Designing a minibinder against a bacterial Nudix hydrolase

The target is a bacterial protein containing a Nudix hydrolase domain. Its site combines strands, loops and the start of a helix, and offers both aromatic and charged side chains.

Target sequence: MIPIRCKTVSGVALSTIDGETKLLVMKRVKGGFWCHVAGTVEAGETGWQTIIREFGEETGIRVCELYTAHYLEQFYESASNTVEVVPVFVVYCPPNQVVTLNDEHTEYRWCTLAEAKALVSFPGQQALYDHLWHYFVENSPSALMRVAMTP

Starting binder, 63 residues: GGSKLTSKEFEALEPEEREAYEKVFEKIRKGLAGQLTPEDREKLREVFDPDDVADPDFRALMQ

Predicted complex (target, then binder):
């Protein structure tokens, strides 16, 4: 038996910035690594409630249109004999979405796909952005992927 | 994990302490993660909680 741990969610925000579709990345205070929104699921929260809270906390973005990316970041962790799974969400924002960072990040950037891939340090981030761009920017997502954000 | 440095605590580190962490981070940013020693990995675990990091490649460095 190999246990599955699913304690973290992540999400990528999209906005049209000056007529071009872009995705949001932020630079961590700790280590200067560029990343997208992520955080731990708290007691009593669903995964989609978590990502809404994390977007508010980290970026000031109020989530109004949310999709599951139908993409799981996953990793076998040999030290604990677990599979770590991180569900990924996509947020569609209004044009020229305003961002207000908390103290975890020093700066943010609305990026084209190529710009985001050049900023991030890890291949898994680049692969995720390729998937997201194909299904959520170059094409329209299925309505079945949309999260019904009901209480 | 144990206690992790908050962003404010990290920013408040003395220059010598901060430099030790920064050397590890620079290796990673330069694509030299294969050169991390066990001590380097311990410094990552002092700063980052794996549950706050989504990327599998980054999480693997903290094992």

Nothing here was measured: every structure and outcome is a computer prediction. Each step makes substitutions in the reference, the best binder so far, which stays unchanged unless a step improves on it.

1. Binder F10, in helix 1, rests on target V29 and K30, while loop residue A54 only grazes target A38 and V86. What follows from F10L/A54I? The modelled interface deteriorates. I54 packs on target T8, A38 and V86, but L10 finds no steady partner, and binder D51 loses its backbone hydrogen bonds. Either loss may outweigh the new packing.

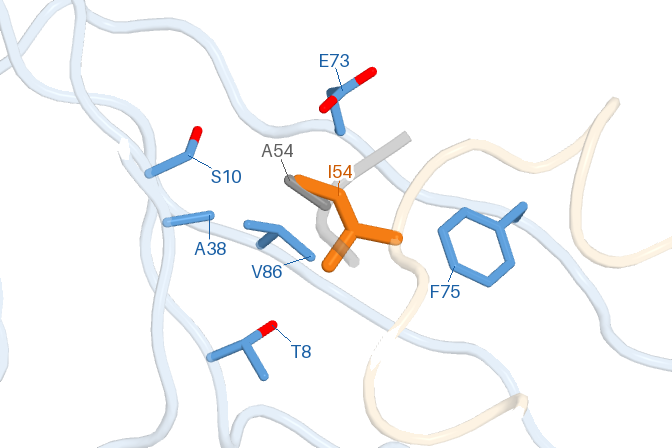
A54I near target T8, A38 and V86, with the old side chain gray, the new one orange and target residues blue. Dashes in these pictures mark polar contacts in a single prediction; only those that persist from model to model count as bonds in the text.

2. Binder I28, in helix 2, contacts target F33 and F122; loop residue D51 forms a salt bridge with target R5. How does I28Y/D51N fare? It is far less likely to bind, by the model. No reliable pose emerges, so crowding by tyrosine and loss of the charge are only possible explanations.

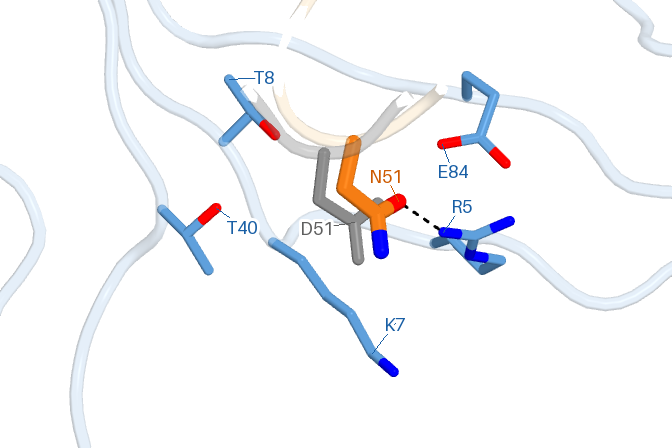
D51N with target R5, K7, T8 and T40.

3. What does A54M/L61T do, given that binder A54 makes only glancing contacts and L61, in helix 4, lies against target F122? The modelled interface deteriorates. M54 reaches target T8 and A38, but T61 hardly meets F122. Reduced hydrophobic cover or a crowded loop could be responsible.

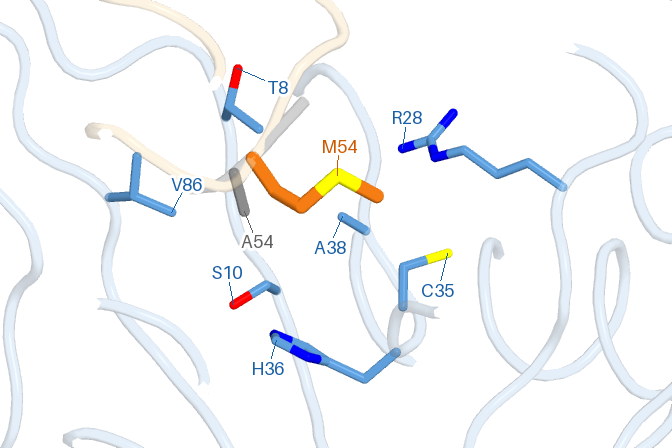
A54M near target T8, A38 and V86.

4. Binder F10 covers target V29 and K30, and F58, in helix 4, touches target F33 and F122. What happens with F10W/F58L? By the model, binding becomes less likely. W10 keeps its packing and hydrogen-bonds to V29's backbone, but L58 loses F33, suggesting that leucine cannot span both rings.

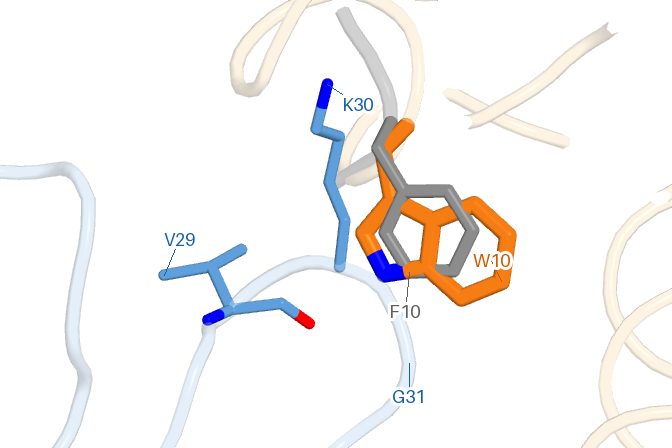
F10W beside target V29, K30 and G31.

5. Binder K8, in helix 1, brushes target D103, and I28 sits against target F33 and F122. What is the effect of K8R/I28F? The modelled interface deteriorates sharply, leaving no dependable pose. Since K8R keeps its charge at a marginal contact, suspicion falls on the ring at 28, as in step 2.

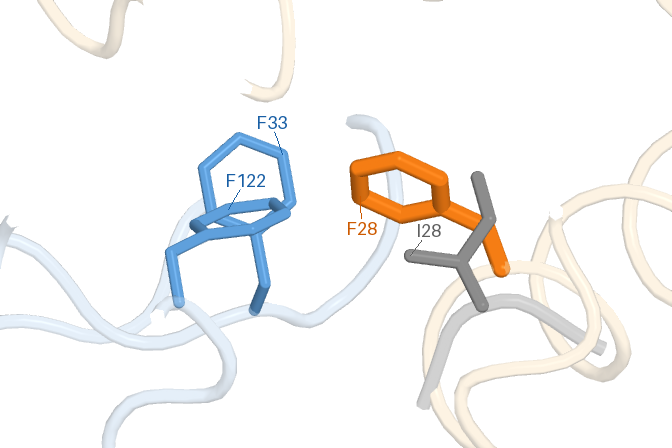
I28F with target F33 and F122.

6. Binder I28 and F58 each touch target F33 and F122. Where does I28L/F58W lead? The design is much less likely to bind, by the model. Both new residues keep F33 but lose F122, suggesting that this patch needs a particular shape as well as hydrophobicity.

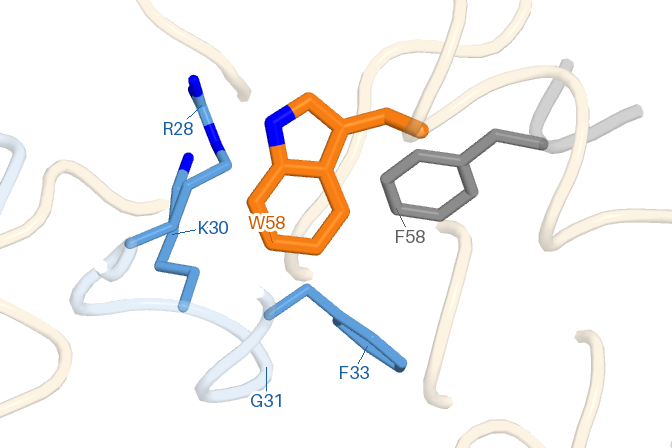
F58W near target K30, G31 and F33, with the old binder laid onto the new pose.

7. Binder D51 pairs with target R5, and its backbone hydrogen-bonds to target T8 and T40; A54 is barely engaged. How does D51L/A54R compare? The modelled interface deteriorates greatly. L51 gives up those bonds, while R54 forms a salt bridge with target E73 but approaches the like-charged target R28. The new pairing apparently cannot offset these costs.

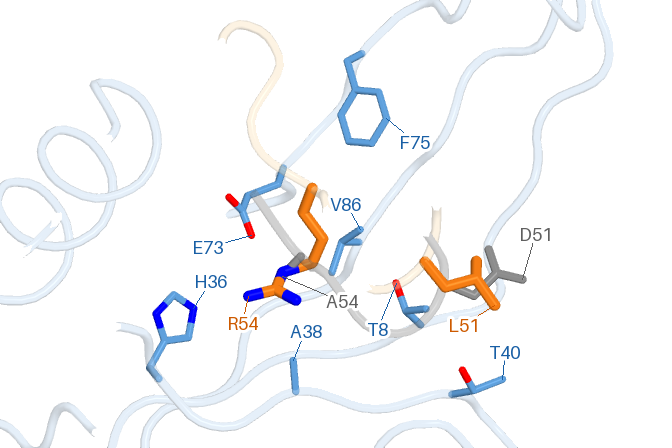
D51L/A54R among target T8, A38, T40, E73 and V86.

8. In the binder, loop residue V53 skims target R28, and R59, in helix 4, forms a salt bridge with target E84. What comes of V53P/R59H? Binding is far less likely, by the model. The pose shifts, with P53 against target K7 and H59 against target F75 and E84, without the bridge. A stiffer loop or the lost charge may be the cause.

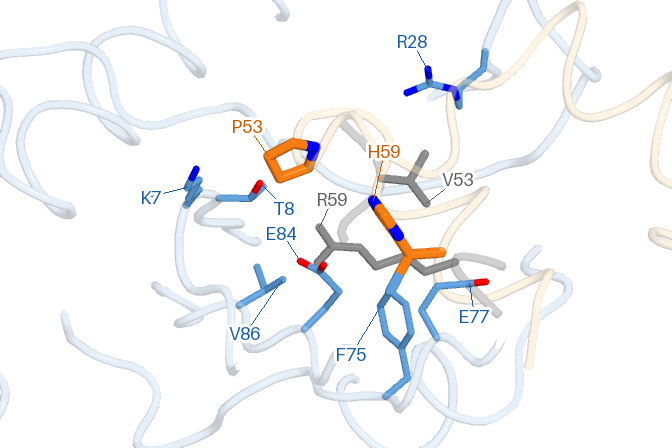
V53P/R59H with target K7, T8, F75 and E84.

9. Binder E11, in helix 1, leans on target V29, and A54 lies loosely by target A38. What does E11M/A54K bring? The modelled interface deteriorates. M11 retains V29 and K54 packs on A38, but binder D51 loses its backbone hydrogen bonds, as in step 1. A larger residue at 54 may displace the loop.

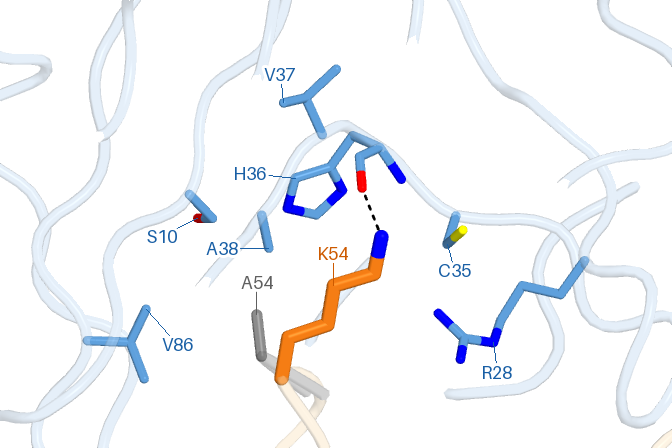
A54K near target R28, A38 and V86.

10. Binder D51 pairs with target R5, and its loop neighbour D52 hydrogen-bonds to target R28 and T40. What is expected of D51P/D52W? The model makes it far less likely to bind and settles on no trustworthy pose. Proline's rigidity and tryptophan's bulk plausibly disrupt a loop that relies on polar contacts.

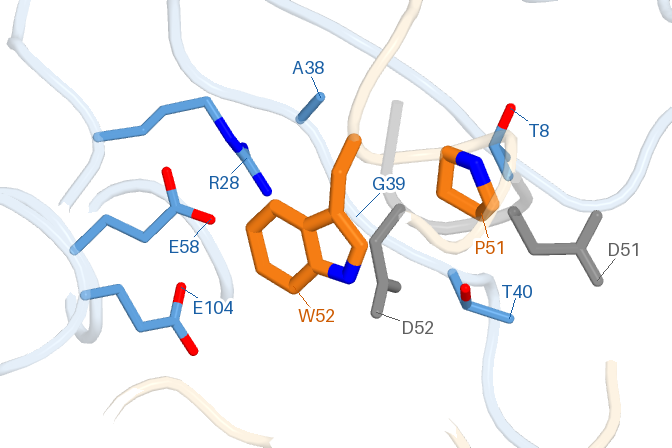
D51P/D52W near target T8, R28 and T40.

11. Binder K8 scarcely reaches target D103, while F25, in helix 2, lies on target G31 and F33. How does K8H/F25L perform? The modelled interface deteriorates severely. H8 has no stable contact and L25 keeps the same partners, so the contacts do not explain so large a change.

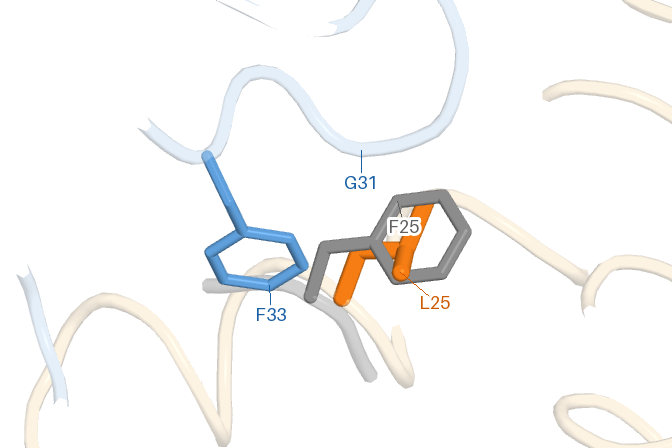
F25L against target G31 and F33.

12. Binder D51 pairs with target R5 but sits near the acidic target E84; A60, in helix 4, grazes target F75. What results from D51E/A60R? The modelled interface improves, and this becomes the reference. E51 forms salt bridges with target R5 and K7 and is no longer close to E84, while R60 remains peripheral. The longer acid's reach is the likelier reason, though it is not tested alone.

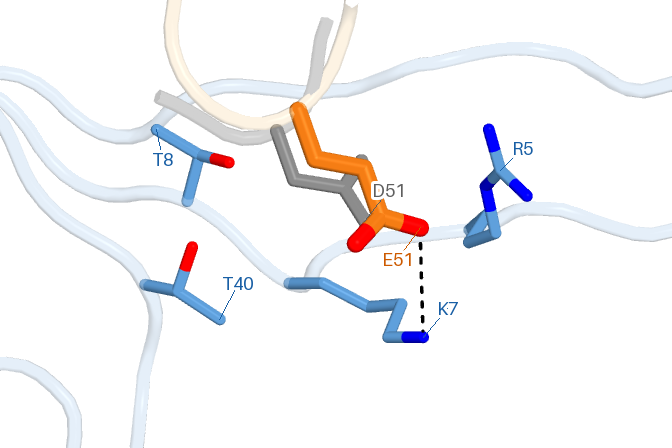
D51E with target R5, K7, T8 and T40.

13. Binder S7, in helix 1, touches target V29 and hydrogen-bonds to target E104. D57, in helix 4, bonds to the backbone of target G124. What about S7Q/D57Q? By the model, binding is much less likely, and no convincing pose remains. Glutamine may crowd position 7, or lack the charge that suits the start of the target's helix.

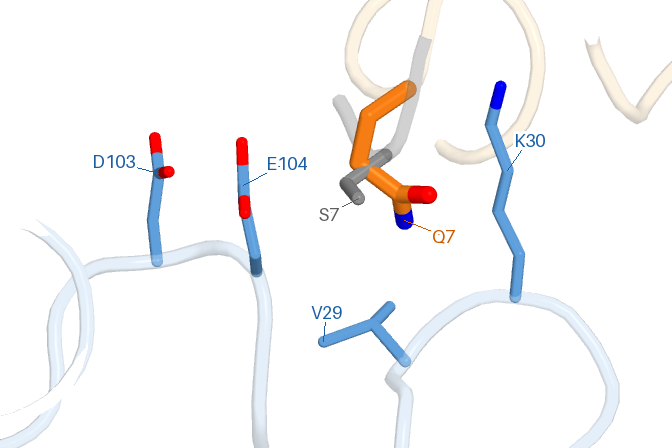
S7Q near target V29, K30 and E104.

14. Binder S3, near the N-terminus, has no steady partner; loop residue D55 packs on target F122 and Q125, close to target E73. How does S3G/D55N turn out? It is more likely to bind, by the model, and both substitutions carry forward. G3 stays free, N55 keeps F122, and binder R59 gains a salt bridge with target E77. Relief of repulsion from E73 probably helps.

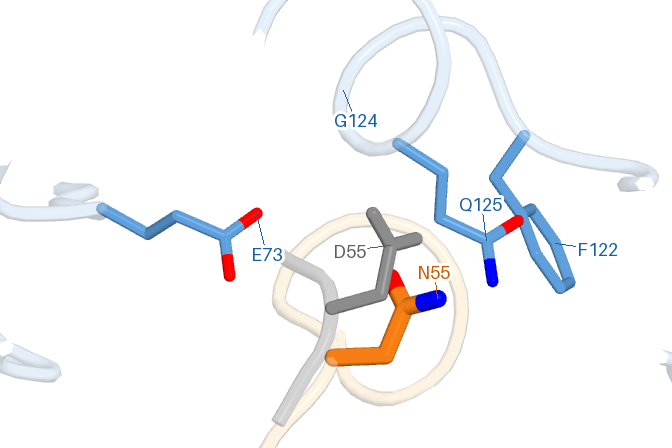
D55N with target E73, F122 and Q125.

15. Binder G1 makes no lasting contact, while D57 touches target F122 and P123 and bonds to the backbone of G124. What does G1S/D57E change? The modelled interface holds about level, so the reference stays. S1 remains free, and E57 loses P123 but keeps the rest, suggesting that either acid serves here.

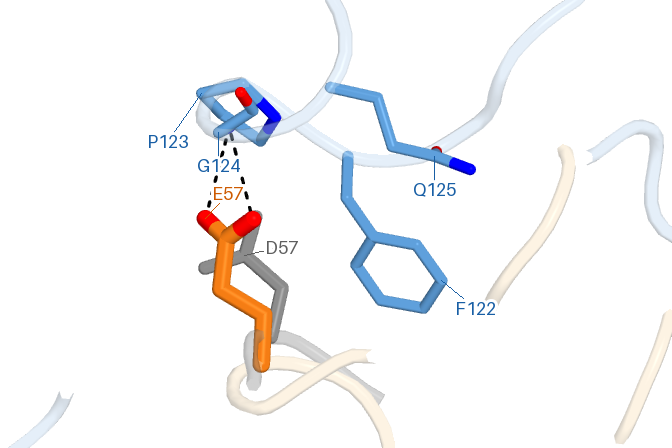
D57E beside target F122, P123 and G124.

16. Binder F10 packs on target V29 and K30, and A54 lightly touches target T8, A38 and V86. What is the outcome of F10W/A54T? The modelled interface deteriorates markedly. W10 again bonds to V29's backbone, and T54 packs on its neighbours. These gains do not explain the result, though strain from larger side chains might.

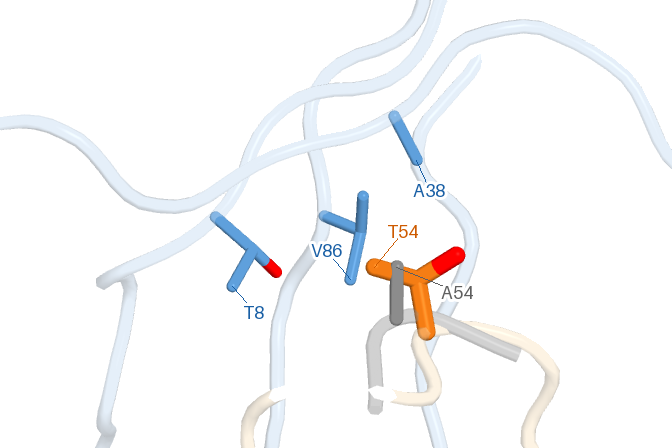
A54T with target T8, A38 and V86.

17. Binder R29, in helix 2, rests on target F33 and hydrogen-bonds to the backbone of G31; the terminal Q63 touches target E77. How does R29K/Q63L do? Binding becomes more likely, by the model, giving a new reference. K29 bonds to the backbones of target G31 and G32 while keeping F33, and L63 still touches E77. Lysine's compact tip may fit this glycine pair better, though either substitution could contribute.

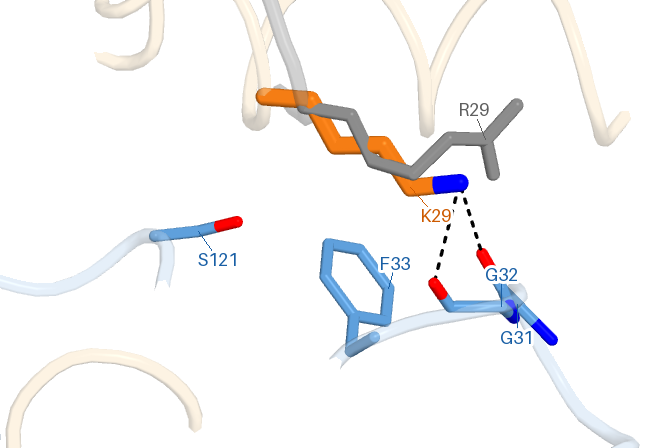
R29K with target G31, G32 and F33.

18. Binder A54 now packs on target T8, and R59 forms a salt bridge with target E84, close to target R5. What follows from A54R/R59A? The modelled interface deteriorates steeply. R54 lies on target A38 and G39, while A59 touches target F75 and forms no bridge. Lost charge pairing and added bulk in the loop are both plausible causes.

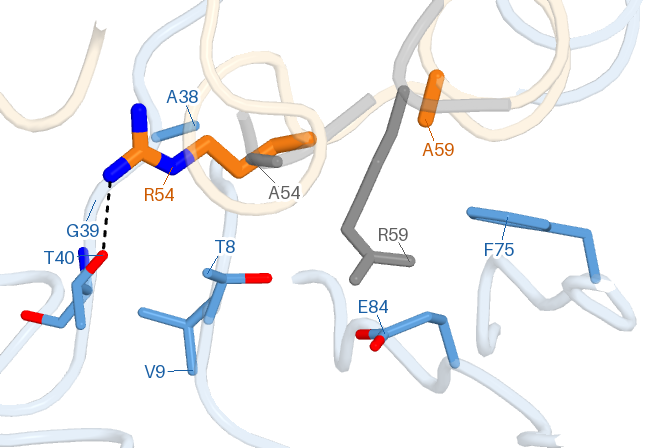
A54R/R59A among target T8, A38, G39, F75 and E84.

The best design comes from step 17 and carries S3G/R29K/D51E/D55N/A60R/Q63L. Its interface is confidently predicted, and by the model it is far more likely to bind than the start.

Final binder: GGGKLTSKEFEALEPEEREAYEKVFEKIKKGLAGQLTPEDREKLREVFDPEDVANPDFRRLML

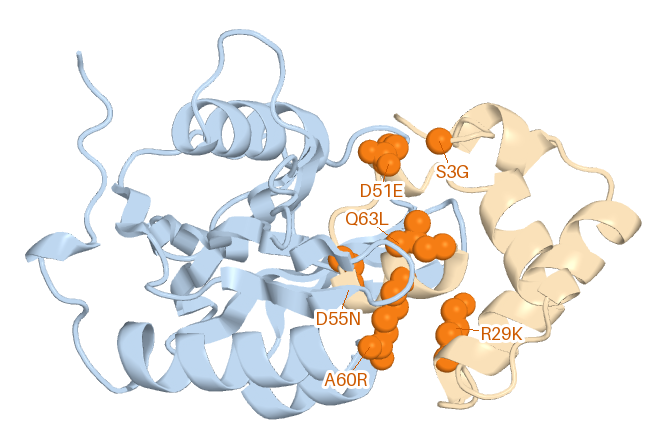
The final complex, with the target pale blue, the binder pale orange and side chains that differ from the start as orange spheres.

Because the substitutions come in pairs, what this target wants from each position is an inference. The predictions favor a closely fitted hydrophobic core: binder I28 and F58 against target F33 and F122, F25 over target G31 and F33, and F10 on target V29 and K30. Around it, they favor lysine at binder position 29 for the backbones of target G31 and G32, glutamate at 51 for target R5 and K7, neutral asparagine at 55 near target E73, an acid at 57 for the backbone of target G124, and arginine at 59 for target E84.

They disfavor rings at binder position 28, removal of the charge at 51 or 59, and enlargement of A54. Every larger residue tried at 54 belongs to a design predicted to be poorer, even when it adds contacts.